Side-chain substitutions in a nanobody against a Salvia DRBM protein

The target, a DRBM domain-containing protein from Salvia, offers this nanobody a mostly helical surface, where a tyrosine, leucines, alanines and a threonine lie among lysines and polar loop residues. All structures and effects on binding described here come from computation, not experiment.

Target sequence: MLSQECRNPSPNFSNPTSSTVSVNSNNQSDFVKGSAKAYLHLLCTAKHWKQPLFECCNEEGPPHIKLFTFKVSILSEVGFVILESYSHARSTKKAAAEDAAEGALWCLKHMTI

Starting nanobody: QVQLQESGGGLVQAGDSLRLSCAASGRTSGINAMGWFRQAPGKEREFVAASGSITQYADSVKGRFTISRNNAKNTVYLQMNSLKPEDTAVYYCVAIVGLGDDSDIFYMPDLYWGQGTQVTVSS

Modelled complex:
């Protein structure tokens, strides 16, 4: 399988309540927010893939408003690159790594179409 | 739905060993992988180990921690040897459910978390 480069097609500009068709009473905001990396780690384990590899691939801007871009690489058991996802530029490394993971999950979900 | 209950945390000295357990209950037949994350004070929750079709570890714990499962009891264990103060954290059990045999990438299964168990390693 040839490797693919993916990006999340929208920045996460949705308001925080987009998890919400709110009245359906899912109070699992901790599960939803910041869970993409955890999901990806567990998914790779379940699919017999190597652990996702996160790398900071760019830092830009002045020190007080520095932005970070992360890449996540998804590798097969034998080390073949299945896909790579780049984050949007984010104000923290944590947010950039989560954004890269979200893009990878989006790409994995849509690759079967 | 799946409920996860951790146990086995506590206060130990550097160099000691500790064994965590996580028992799954509810609709456990679809569990594809179970694992552990940890969160130290003021830090992000980070991956520790997972057991599914393969077993995987974070680099920081390789050689010291061993994950295992008892599928008949729907329980995952984390044997933690040579503990360091840096291992101090709340340890959370996690499970992913509903993936299926052929790993339908399009289908995104649910992730479940336990409540966490405290591990404190003093020098």
């Amino acid at each position: 399988m040839l490797s693919q480069e993916c990006r999340n097609p929208s920045p996460n500009f949705s308001n925080p309540t987009s998890s919400t068709v709110s009245v359906n009473s899912n109070n699992q905001s901790d599960f939803v927010k910041g869970s993409a990396k955890a999901y990806l780690h567990l998914l790779c384990t379940a699919k017999h893939w190597k652990q996702p590899l996160f790398e900071c691939c760019n830092e830009e801007g002045p020190p007080h408003i520095k932005l970070f871009t992360f890449k996540v690489s998804i590798l097969s058991e034998v080390g073949f690159v299945i896909l790579e996802s780049y984050s949007h530029a984010r104000s923290t490394k944590k947010a950039a790594a989560e954004d890269a993971a979200e893009g990878a999950l989006w790409c994995l979900k849509h690759m079967t179409i | 739905q799946v409920q996860l209950q951790e146990s086995g945390g506590g206060l130990v000295q550097a160099g000691d060993s500790l064994r965590l357990s996580c028992a799954a209950s509810g609709r456990t037949s679809g569990i594809n992988a179970m694992g552990w994350f940890r969160q130290a004070p003021g830090k992000e929750r980070e991956f520790v180990a997972a057991s599914g079709s393969i077993t995987q570890y974070a680099d920081s714990v390789k050689g010291r921690f061993t994950i295992s499962r008892n599928n008949a009891k729907n329980t995952v264990y984390l044997q933690m040897n040579s503990l360091k103060p840096e291992d101090t954290a709340v340890y959370y059990c996690v499970a992913i459910v509903g993936l299926g045999d052929d790993s339908d990438i399009f289908y995104m299964p649910d992730l479940y978390w336990g409540q966490g168990t405290q591990v404190t390693v003093s020098s």

Numbering runs sequentially along each chain, not by an antibody scheme. Each variant alters the binder and is compared with the running best, initially the starting nanobody.

I96->L changes a CDR3 residue resting on target Y39, L42 and L43. Taken alone, this variant may well bind far more tightly than the starting nanobody. Leucine touches the same residues, while binder S53 gains a backbone-to-backbone hydrogen bond with target T45 and binder Q56 loses its bond to the backbone of target Q51. Moving the side chain's branch point probably improves the fit to this hydrophobic patch. The substitution is kept.

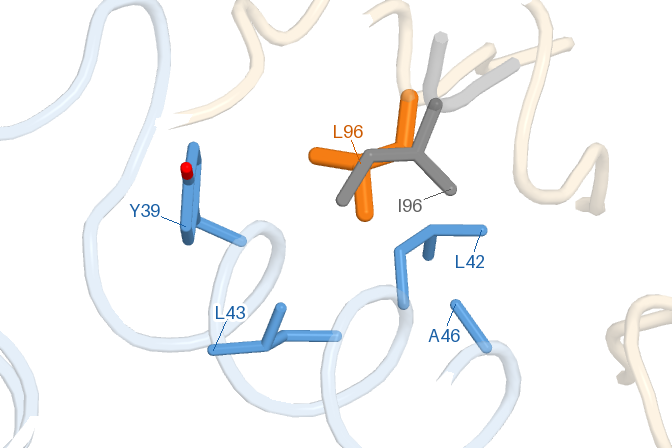
I96->L beside target Y39, L42 and L43, with the old side chain gray, the new one orange and target residues blue. Only one of the repeated predictions is pictured each time, with dashes for its possible hydrogen bonds; the description keeps to bonds found in a majority of the models.

G52->A, I54->K, Q56->Y and F106->Y come together. In CDR2, G52 grazes target T45, I54 lies against target T45 and H48, and Q56 hydrogen-bonds to target T45, W49 and Q51; F106 in CDR3 has no stable contact. The changes increase predicted affinity and are kept. In a shifted pose, A52 meets target T45, Y56 covers target T45 and Q51, and K54 forms a salt bridge with target E77, as does binder E44 with target K37. Packing and charge pairing may both contribute.

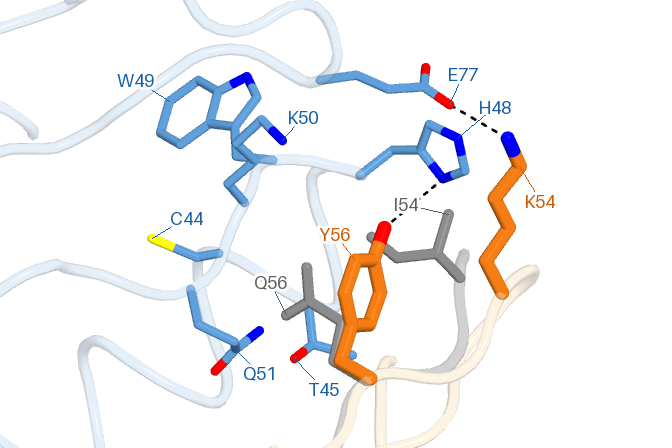
Q56->Y and I54->K near target T45, H48, Q51 and E77.

A33->G, S53->I, Y56->M and D110->V alter binder A33, on target T45 and A46, and Y56, on target T45 and Q51, plus two residues that skim target H48 and Y39. Predicted engagement wanes sharply. No reliable pose emerges, so lost packing around target T45 is only a possible cause.

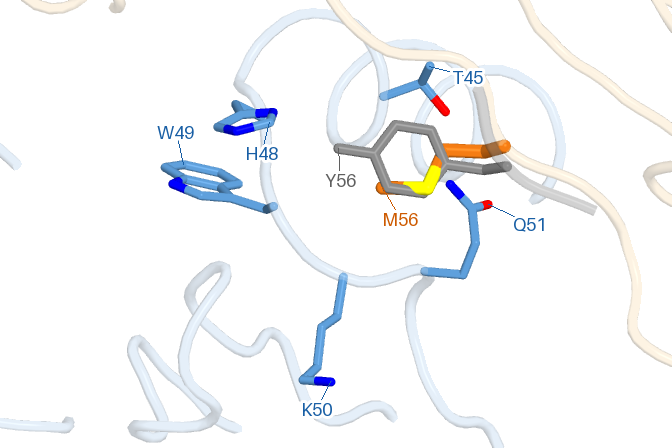
Y56->M near target T45 and Q51.

A33->V, G35->M, A50->S and Y56->T replace three residues touching target T45 and a glycine that grazes target L42. This variant may well bind far less tightly than the running best. Its placement is uncertain, but larger side chains at binder positions 33 and 35 could crowd the helix.

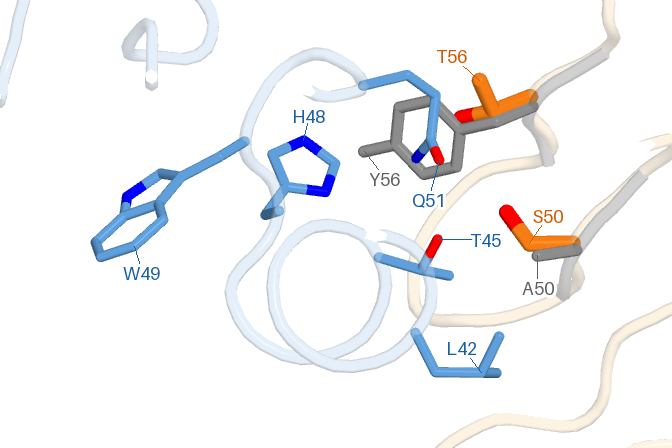
Y56->T and A50->S, laid onto the earlier pose, near target L42, T45 and Q51.

A52->P, K54->R, Y56->S and L111->G affect the CDR2 contacts with target T45, H48, Q51 and E77, and a CDR3 leucine lying across target A38, Y39 and L42. The changes greatly decrease predicted affinity. There is no dependable model, though removing two large packing side chains is a plausible cause.

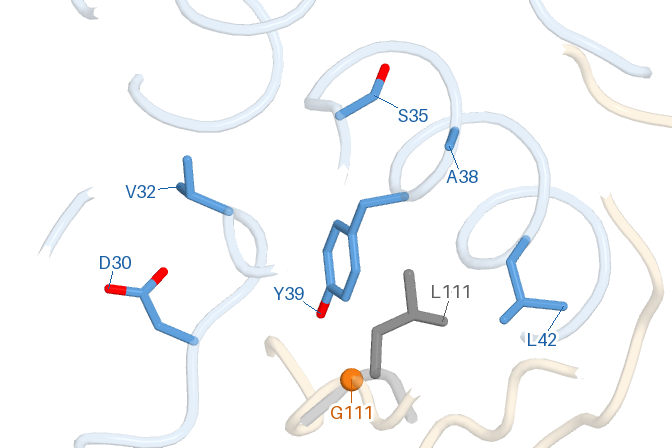
L111->G near target A38, Y39 and L42.

K54->L replaces the lysine that touches target H48 and pairs with target E77. Modelled engagement weakens. Leucine still reaches H48 but cannot form the salt bridge, and the bridge from binder E44 to target K37 also disappears. Positive charge therefore seems useful beside E77.

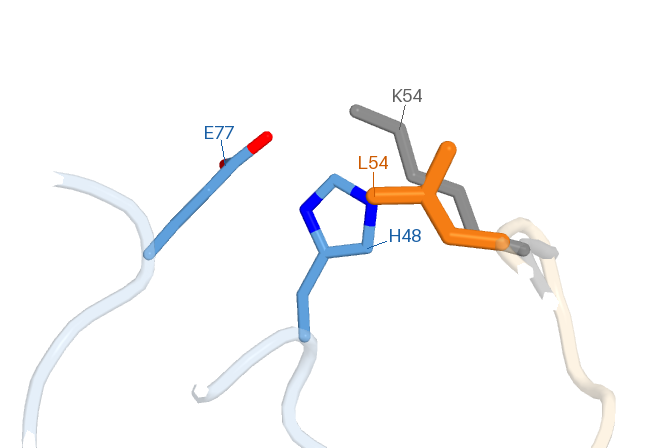
K54->L with target H48 and E77.

A50->Q lengthens a small CDR2 side chain set against target T45. Taken alone, this variant may well bind much less tightly. The nanobody adopts a different pose, with Q50 contacting target Q4, F80 and V81. The original interface probably lacks room for glutamine.

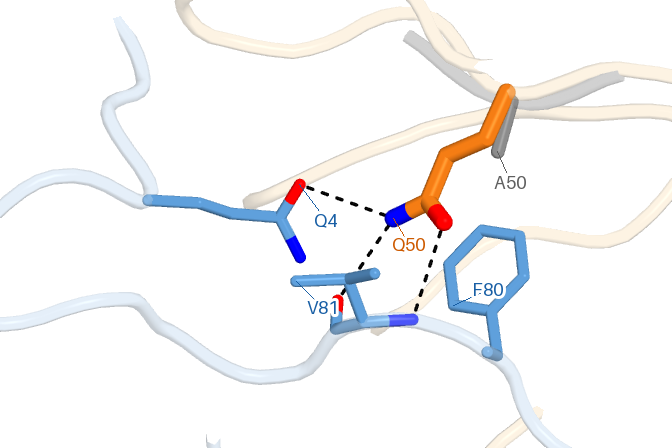
A50->Q, with the old binder laid onto the new pose, near target Q4, F80 and V81.

Y56->E, M108->V, P109->L and L111->A change the tyrosine on target T45 and Q51 and three CDR3 residues around target Y39, including the proline whose backbone hydrogen-bonds to it. Computed affinity falls steeply. No pose is trustworthy, but poorer coverage of Y39 may be involved.

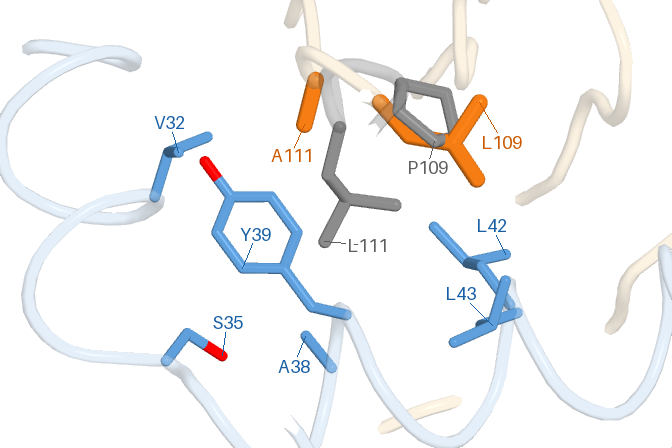
L111->A and P109->L near target A38, Y39 and L42.

N32->D, S51->R and Y107->D involve little direct contact: N32 in CDR1 brushes target A46, S51 brushes target T45, and Y107 has no steady partner. Predicted engagement intensifies, and this becomes the running best. The new residues touch the target no more than the old ones did. Binder L99 gains contact with target K47, while binder E44 loses its bridge to target K37. These contacts do not clearly explain the gain.

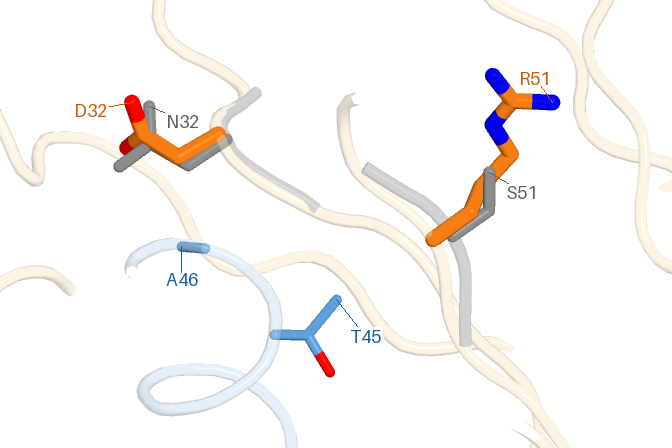
N32->D and S51->R near target T45 and A46.

D32->T, G35->R and P109->S replace two residues just within reach of target A46 and L42, and the proline on target Y39. This variant may well bind far more weakly. Without a credible pose, crowding by arginine and loss of the proline ring both remain conjectures.

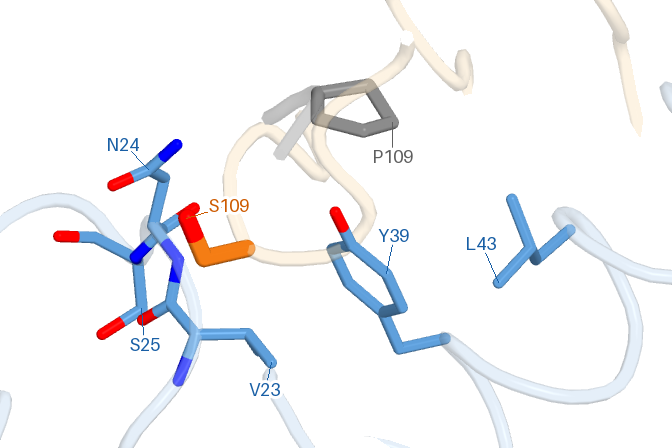
P109->S, laid onto the earlier pose, near target Y39 and L43.

M108->L exchanges a methionine spanning target Y39 and K109. The change decreases predicted affinity. Leucine retains only the K109 contact, suggesting that the longer, flexible methionine is better able to reach both.

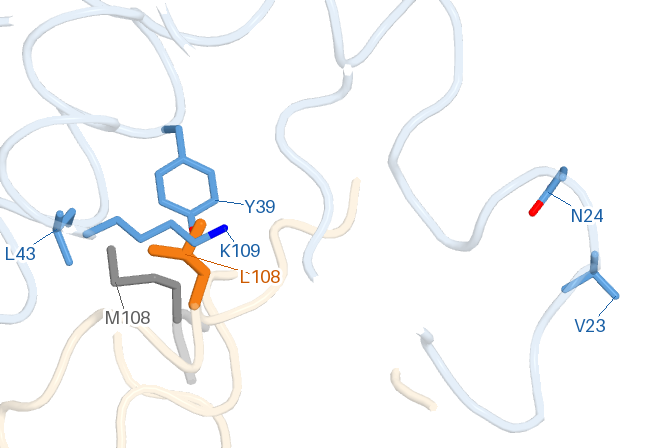
M108->L near target Y39 and K109.

V94->Y puts an aromatic ring where valine meets target L42. Expected engagement drops sharply. The complex cannot be modelled with confidence; tyrosine is probably too bulky for this spot.

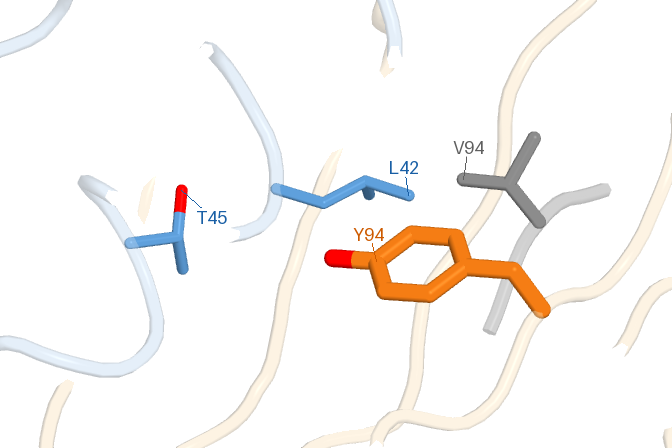
V94->Y near target L42 and T45.

A50->R, Y56->K, L96->N and L99->R bring charged or polar groups to two CDR2 sites on target T45, the leucine on target Y39, L42 and L43, and the leucine on target K47. This variant may well bind far less tightly. No clear pose results. Burying polar groups could be costly, as could placing arginine beside a lysine.

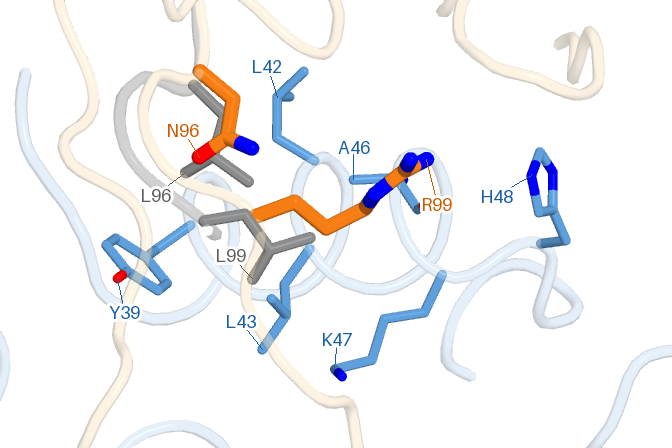
L96->N and L99->R, laid onto the earlier pose, near target Y39, L42, L43 and K47.

R51->V, S53->Y, P109->L and L111->I alter an arginine grazing target T45, a serine hydrogen-bonded to target H48, and two residues on target Y39. The changes greatly reduce computed affinity. In a shifted pose, Y53 leans on target H48 and I111 keeps the leucine's partners, but L109 has no stable contact. Losing the proline's hold on Y39 may contribute, along with lost contacts from binder L99 and M108 to target lysines.

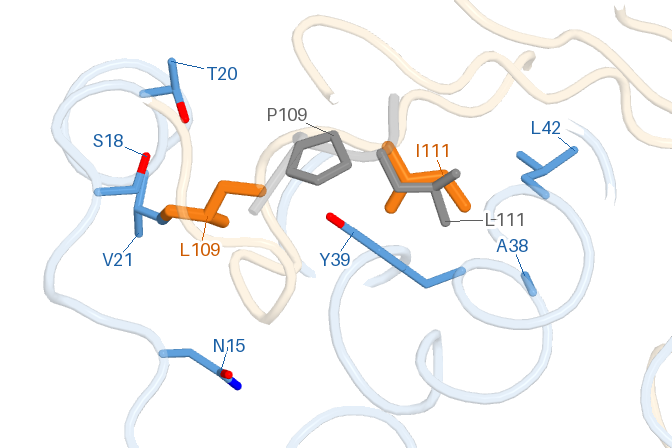
L111->I and P109->L near target A38, Y39 and L42.

S53->N changes only the serine bonded to target H48. Predicted engagement persists essentially unchanged, and the running best keeps serine. Asparagine rests against H48 without the hydrogen bond, so that bond appears dispensable.

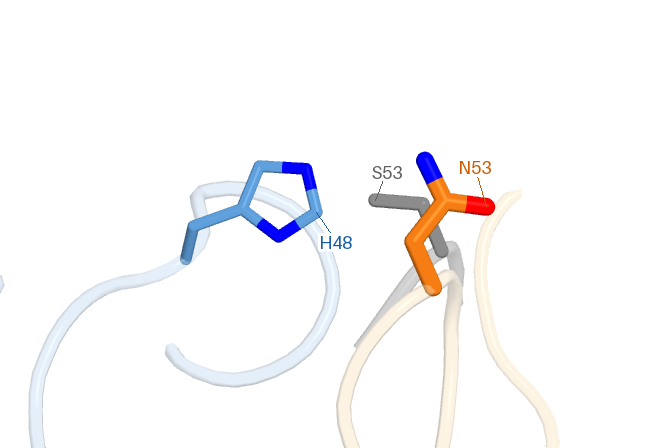
S53->N beside target H48.

L111->G, now on its own, removes the side chain covering target A38, Y39 and L42. This variant may well bind much less tightly. Glycine makes no lasting contact and the nanobody sits differently, which suggests that the leucine is a hydrophobic anchor.

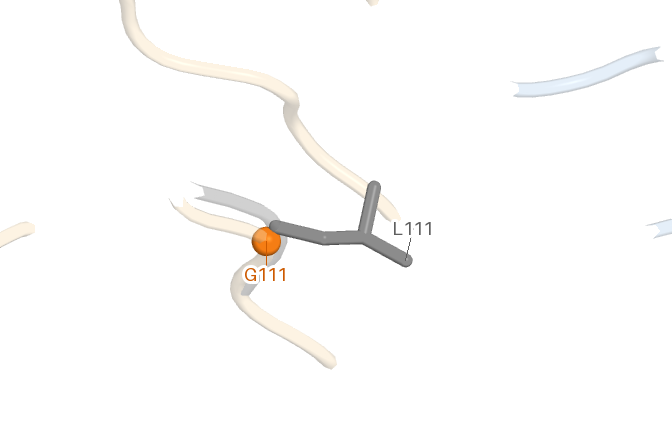
L111->G, with the old binder laid onto the new pose and no target residue close enough to draw.

A52->Y, L99->M, P109->D and L111->F replace residues touching target T45, K47 and, for the latter two, the patch around target Y39. Predicted affinity decreases greatly. The pose shifts: Y52 and M99 reach additional target residues and F111 keeps the leucine's partners, but D109 loses target Y39. Proline loss is again a suspect, though it is not isolated.

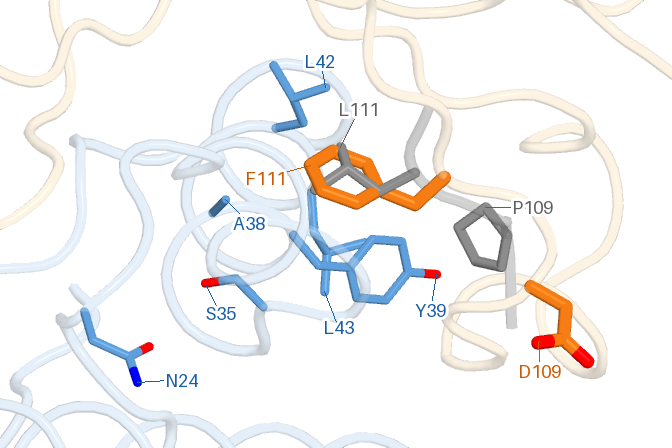
L111->F and P109->D near target A38, Y39 and L42.

Y56->R, L96->F and D107->Y change the tyrosine on target T45 and Q51, the leucine on target Y39, L42 and L43, and an aspartate with no steady partner. Modelled engagement wanes steeply. No convincing pose is found; phenylalanine may overfill the leucine's site, or arginine may pack less well than tyrosine.

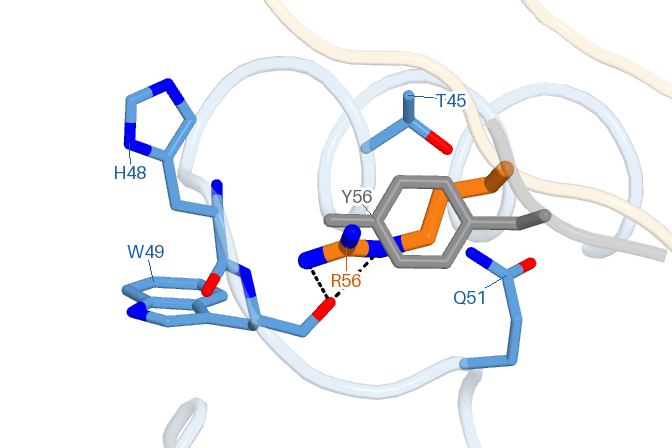
Y56->R near target T45 and Q51.

The best design overall carries N32->D, S51->R, G52->A, I54->K, Q56->Y, I96->L, F106->Y and Y107->D. Its interface is modelled with confidence, and it is predicted to bind far more tightly than the starting nanobody.

Final sequence: QVQLQESGGGLVQAGDSLRLSCAASGRTSGIDAMGWFRQAPGKEREFVAARASKTYYADSVKGRFTISRNNAKNTVYLQMNSLKPEDTAVYYCVALVGLGDDSDIYDMPDLYWGQGTQVTVSS

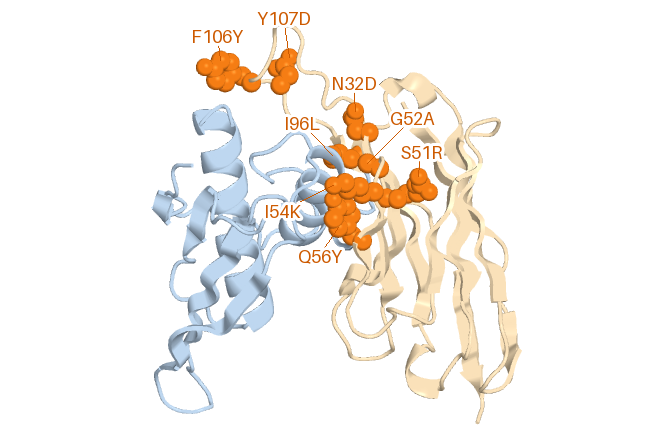
The final complex, with the target pale blue, the binder pale orange and side chains that differ from the start as orange spheres.

The predictions favor closely fitted hydrophobic side chains over target A38, Y39, L42 and L43. Single substitutions support leucine at binder positions 96 and 111, valine at 94 and methionine at 108. Binder P109 also looks worth keeping, although it changes only alongside other residues. Framework F37, F47 and W113 add aromatic contacts that remain untested.

Around target T45, the predictions favor a small residue at binder position 50 and, less certainly, alanines at 33 and 52 with tyrosine at 56. Lysine at binder position 54 suits target E77, while position 53 accepts serine or asparagine. The changes to avoid are added bulk at binder positions 50 and 94, removal of the side chain at 111, and loss of the positive charge at 54.